Nanobody design against a bacterial ester cyclase

A phenylalanine on a loop of the target, a bacterial ester cyclase, was the most distinctive residue of the site, an aromatic ring among aliphatic neighbours. All structures and binding effects described here came from computation, with nothing measured at the bench.

Target sequence: MTDHRQRTQDINDRTYAAWNAHDPDAVAAVFAEDAVVREIGSPIESHGRAAVRARAVALLTAFPDFHLERVELIIDGDRHADRWILTGTHQGELFGIPPTGRRVRIEGATFTRMGPDGLVAEDVHLSDLAGLMAQLSG

Starting nanobody: QVQLVESGGGLVQAGGSLRLSCVVSGSHFSNPDMGWYRQAPGKQRELVAAIFSNGKKFYVDSVKGRFTISKDNAKKTVYLQMNSLKPEDTADYFCNLLNLMSPTLTVWGQGTQVTVSS

Computed backbone of the complex, before any changes:
């Protein structure tokens, strides 16, 4: 039980460290080769490390000062949920919107399932995308 | 394999109205986040309006008050009602799912041409 909790804590810490180091390869390395990433409200799924890496590149390009703050982490066996705050300045294309120069602050949550290999098998994101779009419009 | 089919475009005089439709197939999601985009010649594709699964809507400033996005989930169709059209609204119009998850997997339809004459 403690070992399970510590492994989950370690992988979650690695995830935040990779994002905040702006290292798409390190972000992708947290995920299993066949991992699935979903966003609530989107039927499109990202499959595999290559897709995870491409998503990280896109987000880090849109927000070169991207920062992810962990607000809360709840661990239950091979699943965990975290609540986070994303901040950044919109300096690259996002959602077909050219850079606006506006700073954004977005709250969200992620539900994660770990695989038997100790890597992330599935992430489900709940992001305040409507709030993001409002902030980009001014 | 999501497929998107846009329709309803055409030639219209300034001040006129058009209603665009987009049929979404190949998705089992009943209430996806959707957006309308446009691309004028020589310009990048830009978001115009969005409708989220929670019912919230977003419009860029240049169309706010003139365009209305809506959807009919039973018909898997998203609409863009365009009123008080201006020559600067001339573009190819595209619908798509809103997606931060896989920008490299975005699939587009053929679009529908809107031309607004002065």
């Amino acid at each position: 039980m403690t070992d399970h909790r510590q492994r989950t804590q370690d992988i979650n810490d690695r995830t935040y460290a990779a994002w905040n180091a702006h290292d798409p390869d390190a972000v992708a390395a947290v995920f299993a080769e066949d991992a699935v990433v979903r966003e609530i409200g989107s039927p499109i799924e990202s499959h595999g490390r290559a897709a995870v890496r491409a998503r990280a590149v896109a987000l880090l390009t849109a927000f070169p000062d991207f920062h992810l703050e962990r607000v809360e982490l709840i661990i239950d066996g091979d699943r965990h949920a975290d609540r986070w705050i994303l901040t950044g300045t919109h300096q690259g294309e996002l959602f077909g919107i050219p850079p606006t120069g506006r700073r954004v602050r977005i709250e969200g949550a992620t539900f994660t399932r770990m695989g038997p290999d100790g890597l992330v098998a599935e992430d489900v994101h709940l992001s305040d995308l409507a709030g993001l779009m409002a902030q980009l419009s001014g | 394999q999501v497929q998107l089919v846009e329709s309803g475009g055409g030639l219209v005089q300034a001040g006129g109205s058009l209603r665009l439709s987009c049929v979404v197939s190949g998705s089992h999601f009943s209430n996806p986040d959707m957006g309308w985009y446009r691309q004028a010649p020589g310009k990048q594709r830009e978001l115009v309006a969005a409708i989220f699964s929670n019912g919230k809507k977003f419009y860029v400033d240049s169309v706010k008050g003139r365009f209305t996005i809506s959807k009919d989930n039973a018909k898997k169709t998203v609409y863009l009602q365009m009123n008080s059209l201006k020559p600067e609204d001339t573009a190819d119009y595209f619908c798509n799912l809103l997606n931060l998850m896989s920008p490299t997997l975005t699939v587009w339809g053929q679009g529908t041409q809107v031309t607004v004459s002065s």

Residues are numbered sequentially along each chain, not by an antibody scheme. Every change was made in the binder, and the residues it contacted belong to the target unless marked otherwise. At the start, the binder's CDR1 lay against target S42 and P43, and CDR2 against the helical stretch from L129 to S137. CDR3 reached that phenylalanine, F95, along with E39, I44 and R55. This design was the first lead.

1. L105V shortened a CDR3 leucine that had no steady contact with the target. Predicted binding was about the same, and the starting design remained the current lead. The valine made no steady contact either, so there was probably little to lose.

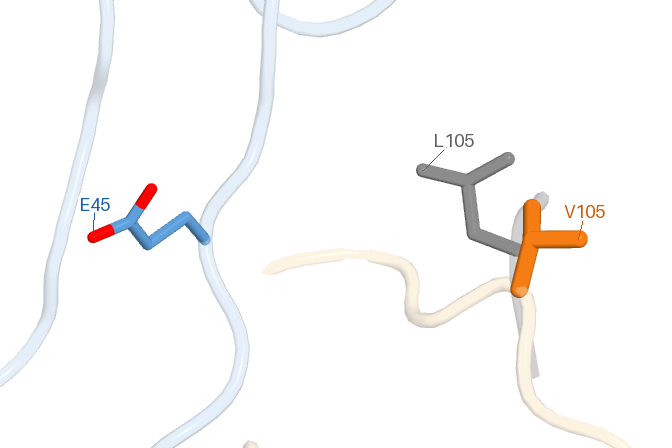
L105V near target E45, with the old side chain in gray, the new one in orange and target residues in blue. Each close-up shows one of several predicted models, with close polar atoms joined by dashes; only those that persist from model to model count as bonds in the text.

2. L97V/L100I altered two CDR3 leucines, the first lying on P43 and I44, the second on F95 and L129. The pair made no clear difference to the score and was not kept. Binder V97 shifted to S42 and P43, while I100 added L94 and L132 to its partners. Both positions stayed aliphatic, which may explain the tolerance.

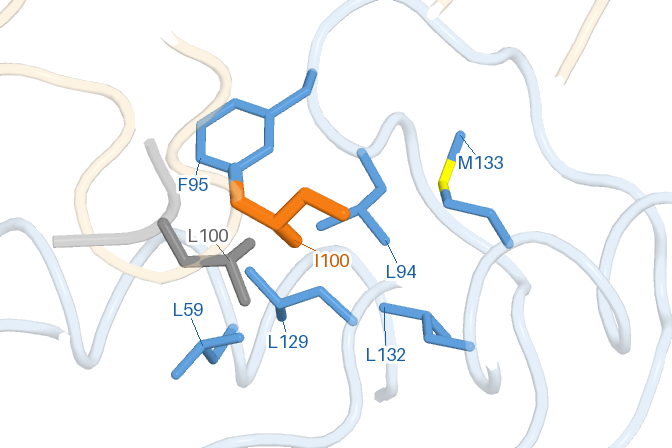
L100I among target L94, F95, L129 and L132.

3. D33Y replaced a CDR1 aspartate that only grazed G41 and L129. The mutant was predicted to bind about as well as the current lead and was set aside. The tyrosine settled against both residues, and backbone-involving hydrogen bonds appeared from binder Y37 to F95 and from binder L100 to R55. The contacts did not explain the lack of a gain.

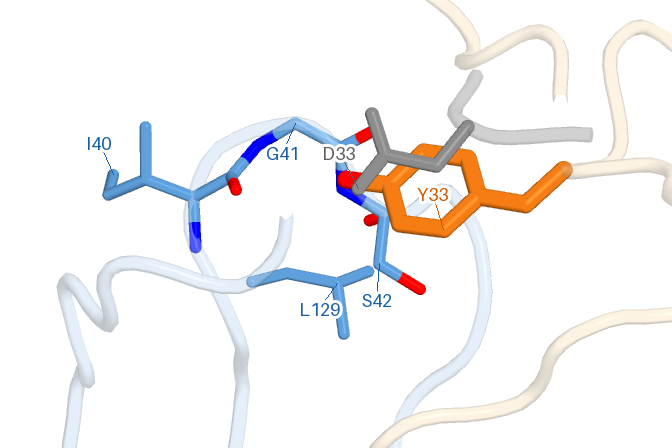
D33Y beside target G41 and L129.

4. F29L exchanged a CDR1 ring resting on S42 and P43 for a leucine. Predicted binding held level, and the lead stood. The leucine lay on G41 and S42, and binder L97 lost I44. This loop apparently did not require an aromatic partner here.

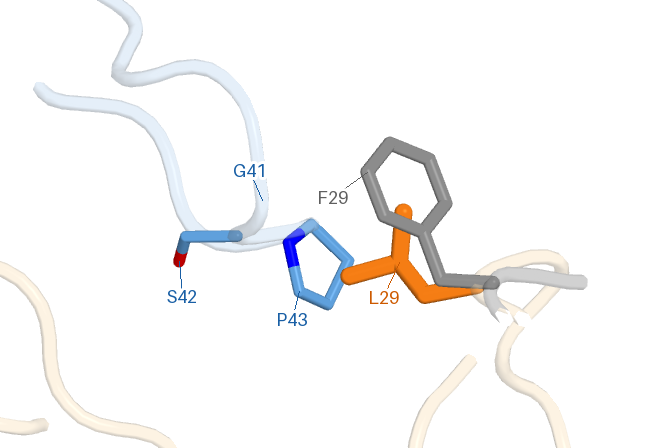
F29L near target G41, S42 and P43, with the old binder laid onto the new pose.

5. L98E/L100G changed two CDR3 leucines, of which L98 had no steady contact and L100 sat against F95 and L129. The mutant was predicted to bind far more weakly and was rejected. It could not be placed reliably on the target. Adding a charge near a hydrophobic patch and deleting a side chain that covered it could each have contributed.

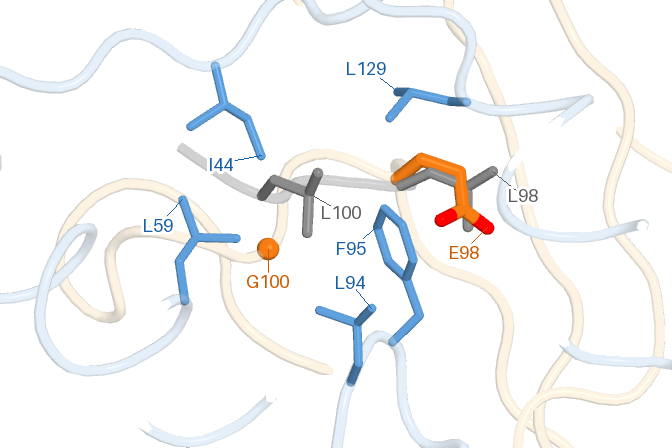
L98E/L100G near target L94, F95 and L129, with the mutant laid onto the earlier design's pose.

6. L98S put a small polar residue at the same position, where the leucine lacked a steady partner. The result was a predicted loss, and the change was dropped. Again no reliable binding mode emerged. The leucine therefore seemed to matter beyond its visible contacts, perhaps by supporting the shape of CDR3.

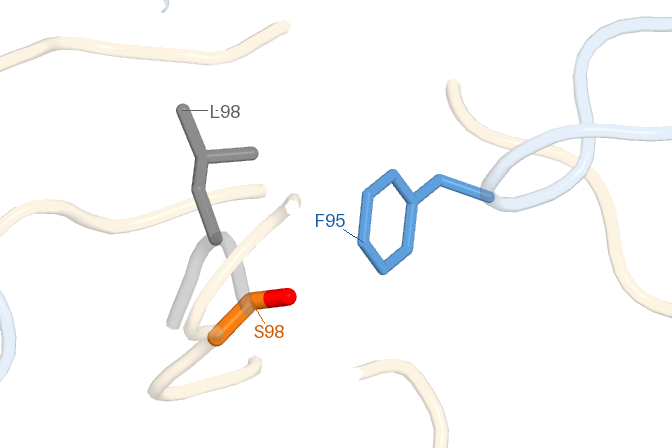
L98S near target F95.

7. L105F enlarged the CDR3 leucine that made no steady contact. The score was essentially unchanged, and the lead was retained. The ring reached I44 and binder K56 met A130, but with valine also neutral, this position looked indifferent to hydrophobic size.

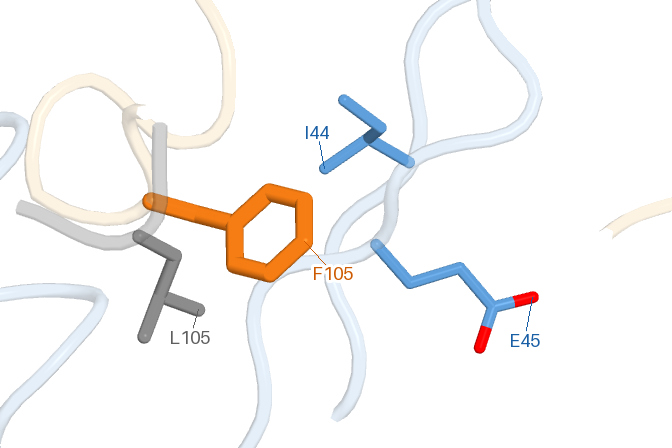
L105F beside target I44 and E45.

8. M101V replaced a CDR3 methionine that lay across E39, R55 and H125. This mutant was predicted to bind far more tightly and became the current lead. The valine nestled against strand residues V37, R38 and E39, and its backbone hydrogen-bonded to S46. The backbone of binder L100 also bonded to R55. A short, branched side chain probably let the loop seat more closely than the long, flexible methionine had.

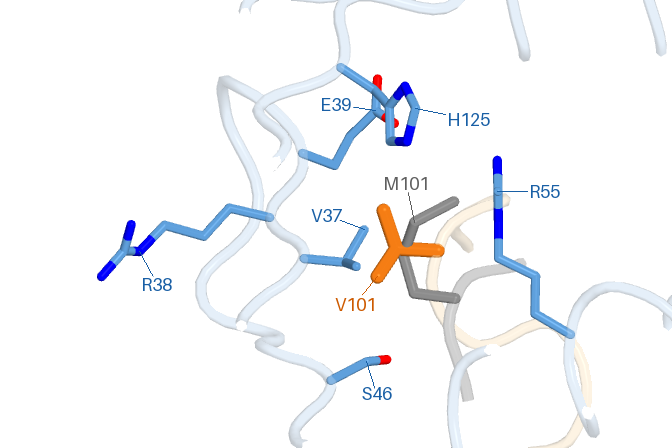
M101V with target V37, R38, E39, S46, R55 and H125.

9. F52L removed a CDR2 ring that covered L129, A130 and M133. It was inferior by the score, so the M101V design stayed in front. The leucine held L129 and A130 but missed M133, suggesting too short a reach along the helix. Binder L105 gained I44, but binder F58, L98 and V101 lost I97, F95 and V37, respectively.

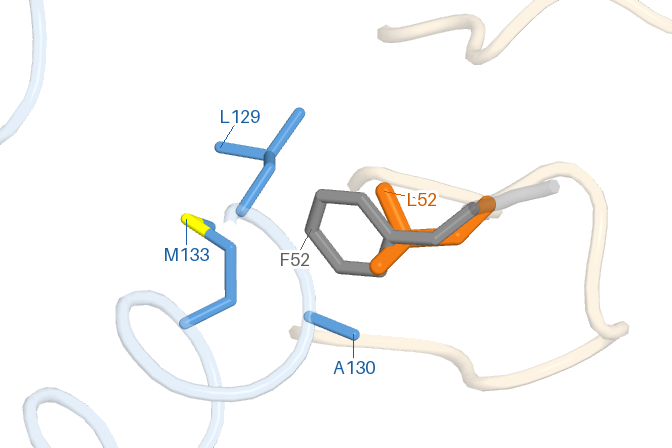
F52L against target L129, A130 and M133.

10. S102V/P103N changed a CDR3 serine that brushed I44 and S46 and a proline seated on R55 and A58. A large predicted loss followed, and neither change was kept. Binder V102 lay on I44, and N103 retained only A58. The backbone bond from binder L100 to R55 gave way to one from V101, and binder L98 left F95. Losing the rigid proline may have reshaped the loop, though the two changes were not separated.

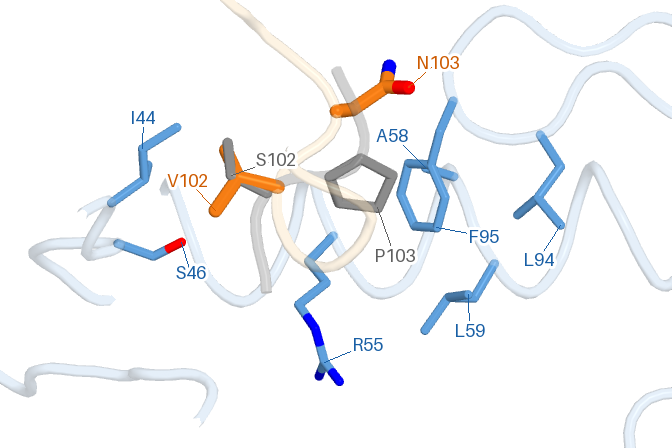
S102V/P103N near target I44, S46, R55 and A58.

11. L98I/V101T altered binder L98, by now resting on F95 and L129, and V101, which lay on V37, R38 and E39 and bonded to S46. The mutant was predicted to bind far worse and was discarded. Binder I98 kept only F95. The threonine touched V37 and hydrogen-bonded to the E39 backbone, but the S46 bond was gone. Either different branching at 98 or a hydroxyl at 101 could have disturbed a close fit.

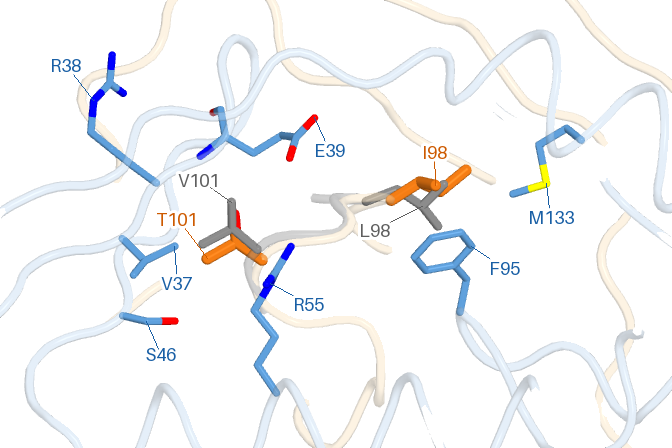
L98I/V101T with target V37, R38, E39, S46 and F95.

12. L98S/P103F replaced the leucine on F95 and L129 and the proline on R55 and A58. It was far inferior by the score, leaving the lead as it was. No dependable complex was modelled. L98S had already been unfavorable alone in the starting design, so the effect of the bulky phenylalanine remained uncertain.

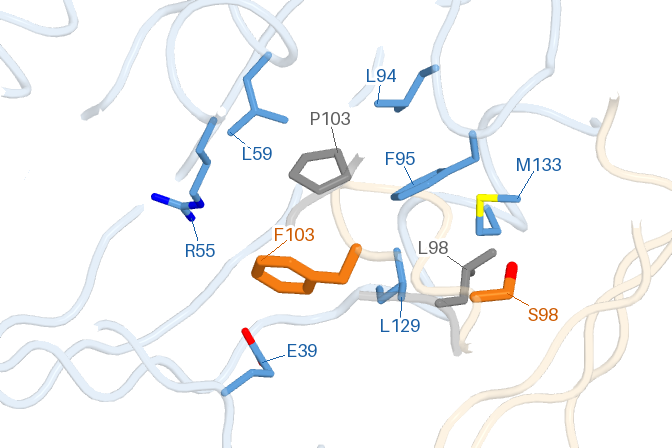
L98S/P103F near target R55, L59, F95 and L129, with the mutant laid onto the earlier design's pose.

13. F52M/N99S changed the CDR2 ring on L129, A130 and M133 and a CDR3 asparagine that rested on I44. The mutant was predicted to bind better and became the current lead, carrying M101V with it. Binder M52 kept all three helix partners, while S99 only skimmed its surroundings. Binder L98 gained M133, and F58 traded I97 for A134. Methionine may have supplied the reach that leucine lacked, or serine may have eased crowding, but neither was tested alone.

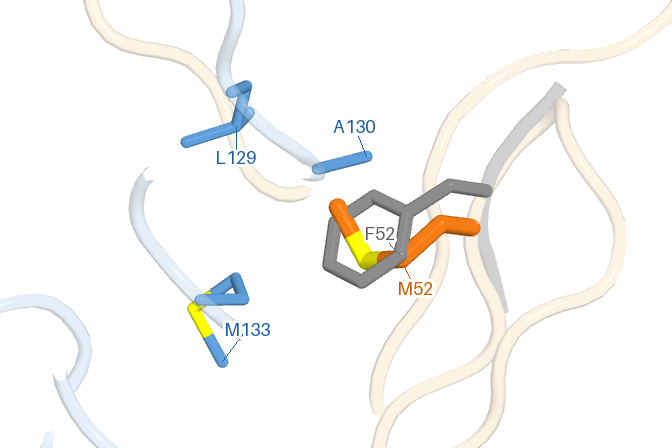
F52M against target L129, A130 and M133.

14. H28T/T104N replaced a CDR1 histidine with no steady contact and a CDR3 threonine that grazed A58. Predicted binding barely moved, and the pair was not adopted. Binder T28 brushed P43, and N104 brushed A54 and A58, suggesting that both sat at the rim. New contacts from binder P32 to P43 and Y37 to F95 brought no evident benefit.

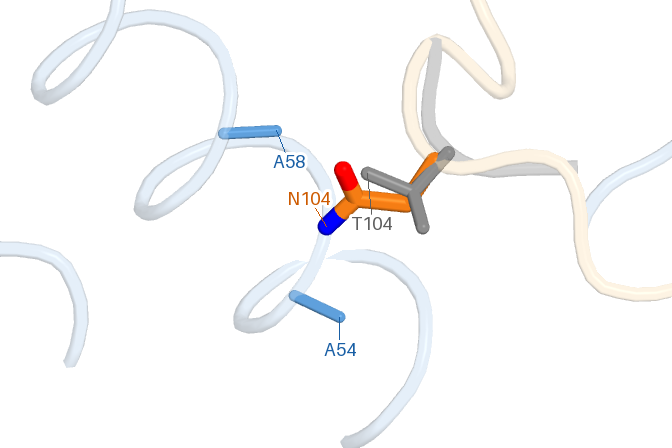
T104N near target A54 and A58.

15. F58L/L98R changed a CDR2 ring lying on M133, A134 and S137 and the CDR3 leucine on F95 and M133. The pair was predicted to bind far more weakly and was rejected. No trustworthy placement was found. Arginine was probably ill suited to those nonpolar partners, and the smaller side chain at 58 may have added to the loss.

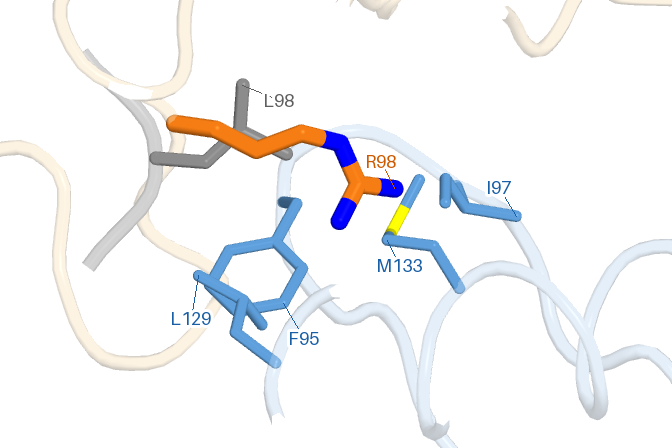
L98R near target F95, I97, L129 and M133, with the mutant laid onto the earlier design's pose.

16. T104N alone replaced the threonine at the edge of A58. The mutant was level with the current lead by the score and was not kept. The asparagine also just grazed A58, as expected of a peripheral position. Binder Y37 gained F95, while binder L98 lost M133 and P103 lost R55.

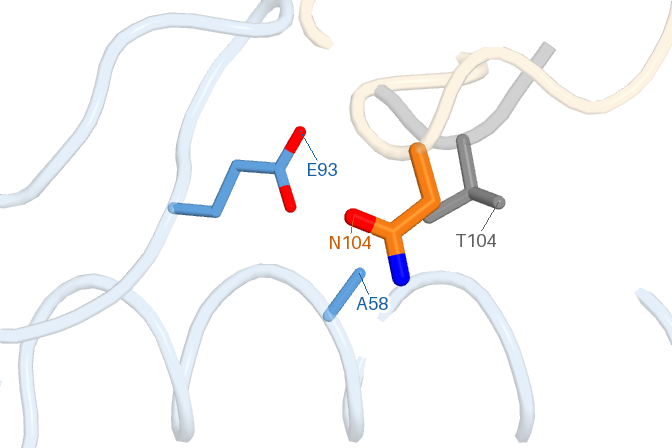
T104N with target A58 and E93.

The best design was F52M/N99S/M101V. It was predicted to bind far better than the start, with a confidently modelled interface.

Final nanobody: QVQLVESGGGLVQAGGSLRLSCVVSGSHFSNPDMGWYRQAPGKQRELVAAIMSNGKKFYVDSVKGRFTISKDNAKKTVYLQMNSLKPEDTADYFCNLLSLVSPTLTVWGQGTQVTVSS

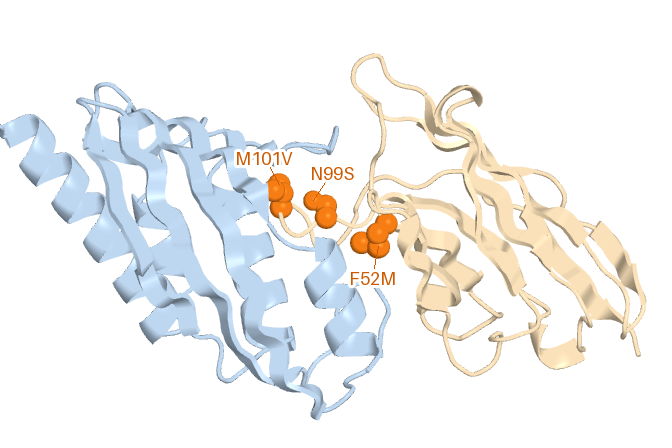
The final complex, with the target in pale blue, the binder in pale orange and side chains that differ from the start as orange spheres.

Overall, the predictions favored a closely seated, largely hydrophobic CDR3. At binder position 101 they favored a compact valine against target V37 to E39, with backbone hydrogen bonds from binder 101 to S46 and from 100 to R55. Target F95, L129, L132 and M133 were best served by leucine at binder 98 and leucine or isoleucine at 100. On the target helix, the preferred design had a hydrophobic side chain at 52 long enough to reach M133, alongside phenylalanine at 58. It also had serine at 99 and proline at 103, the latter against target R55, A58 and L59.

The predictions argued against leucine at binder 52 and against replacing binder L98, especially with a polar or charged residue. Glycine at 100, threonine at 101, leucine at 58 and substitutes for P103 appeared only in unfavorable pairs, so the case against each was less certain. Binder positions 28, 29, 33, 97, 104 and 105 tolerated the changes tried, but extra contacts there brought no predicted gain.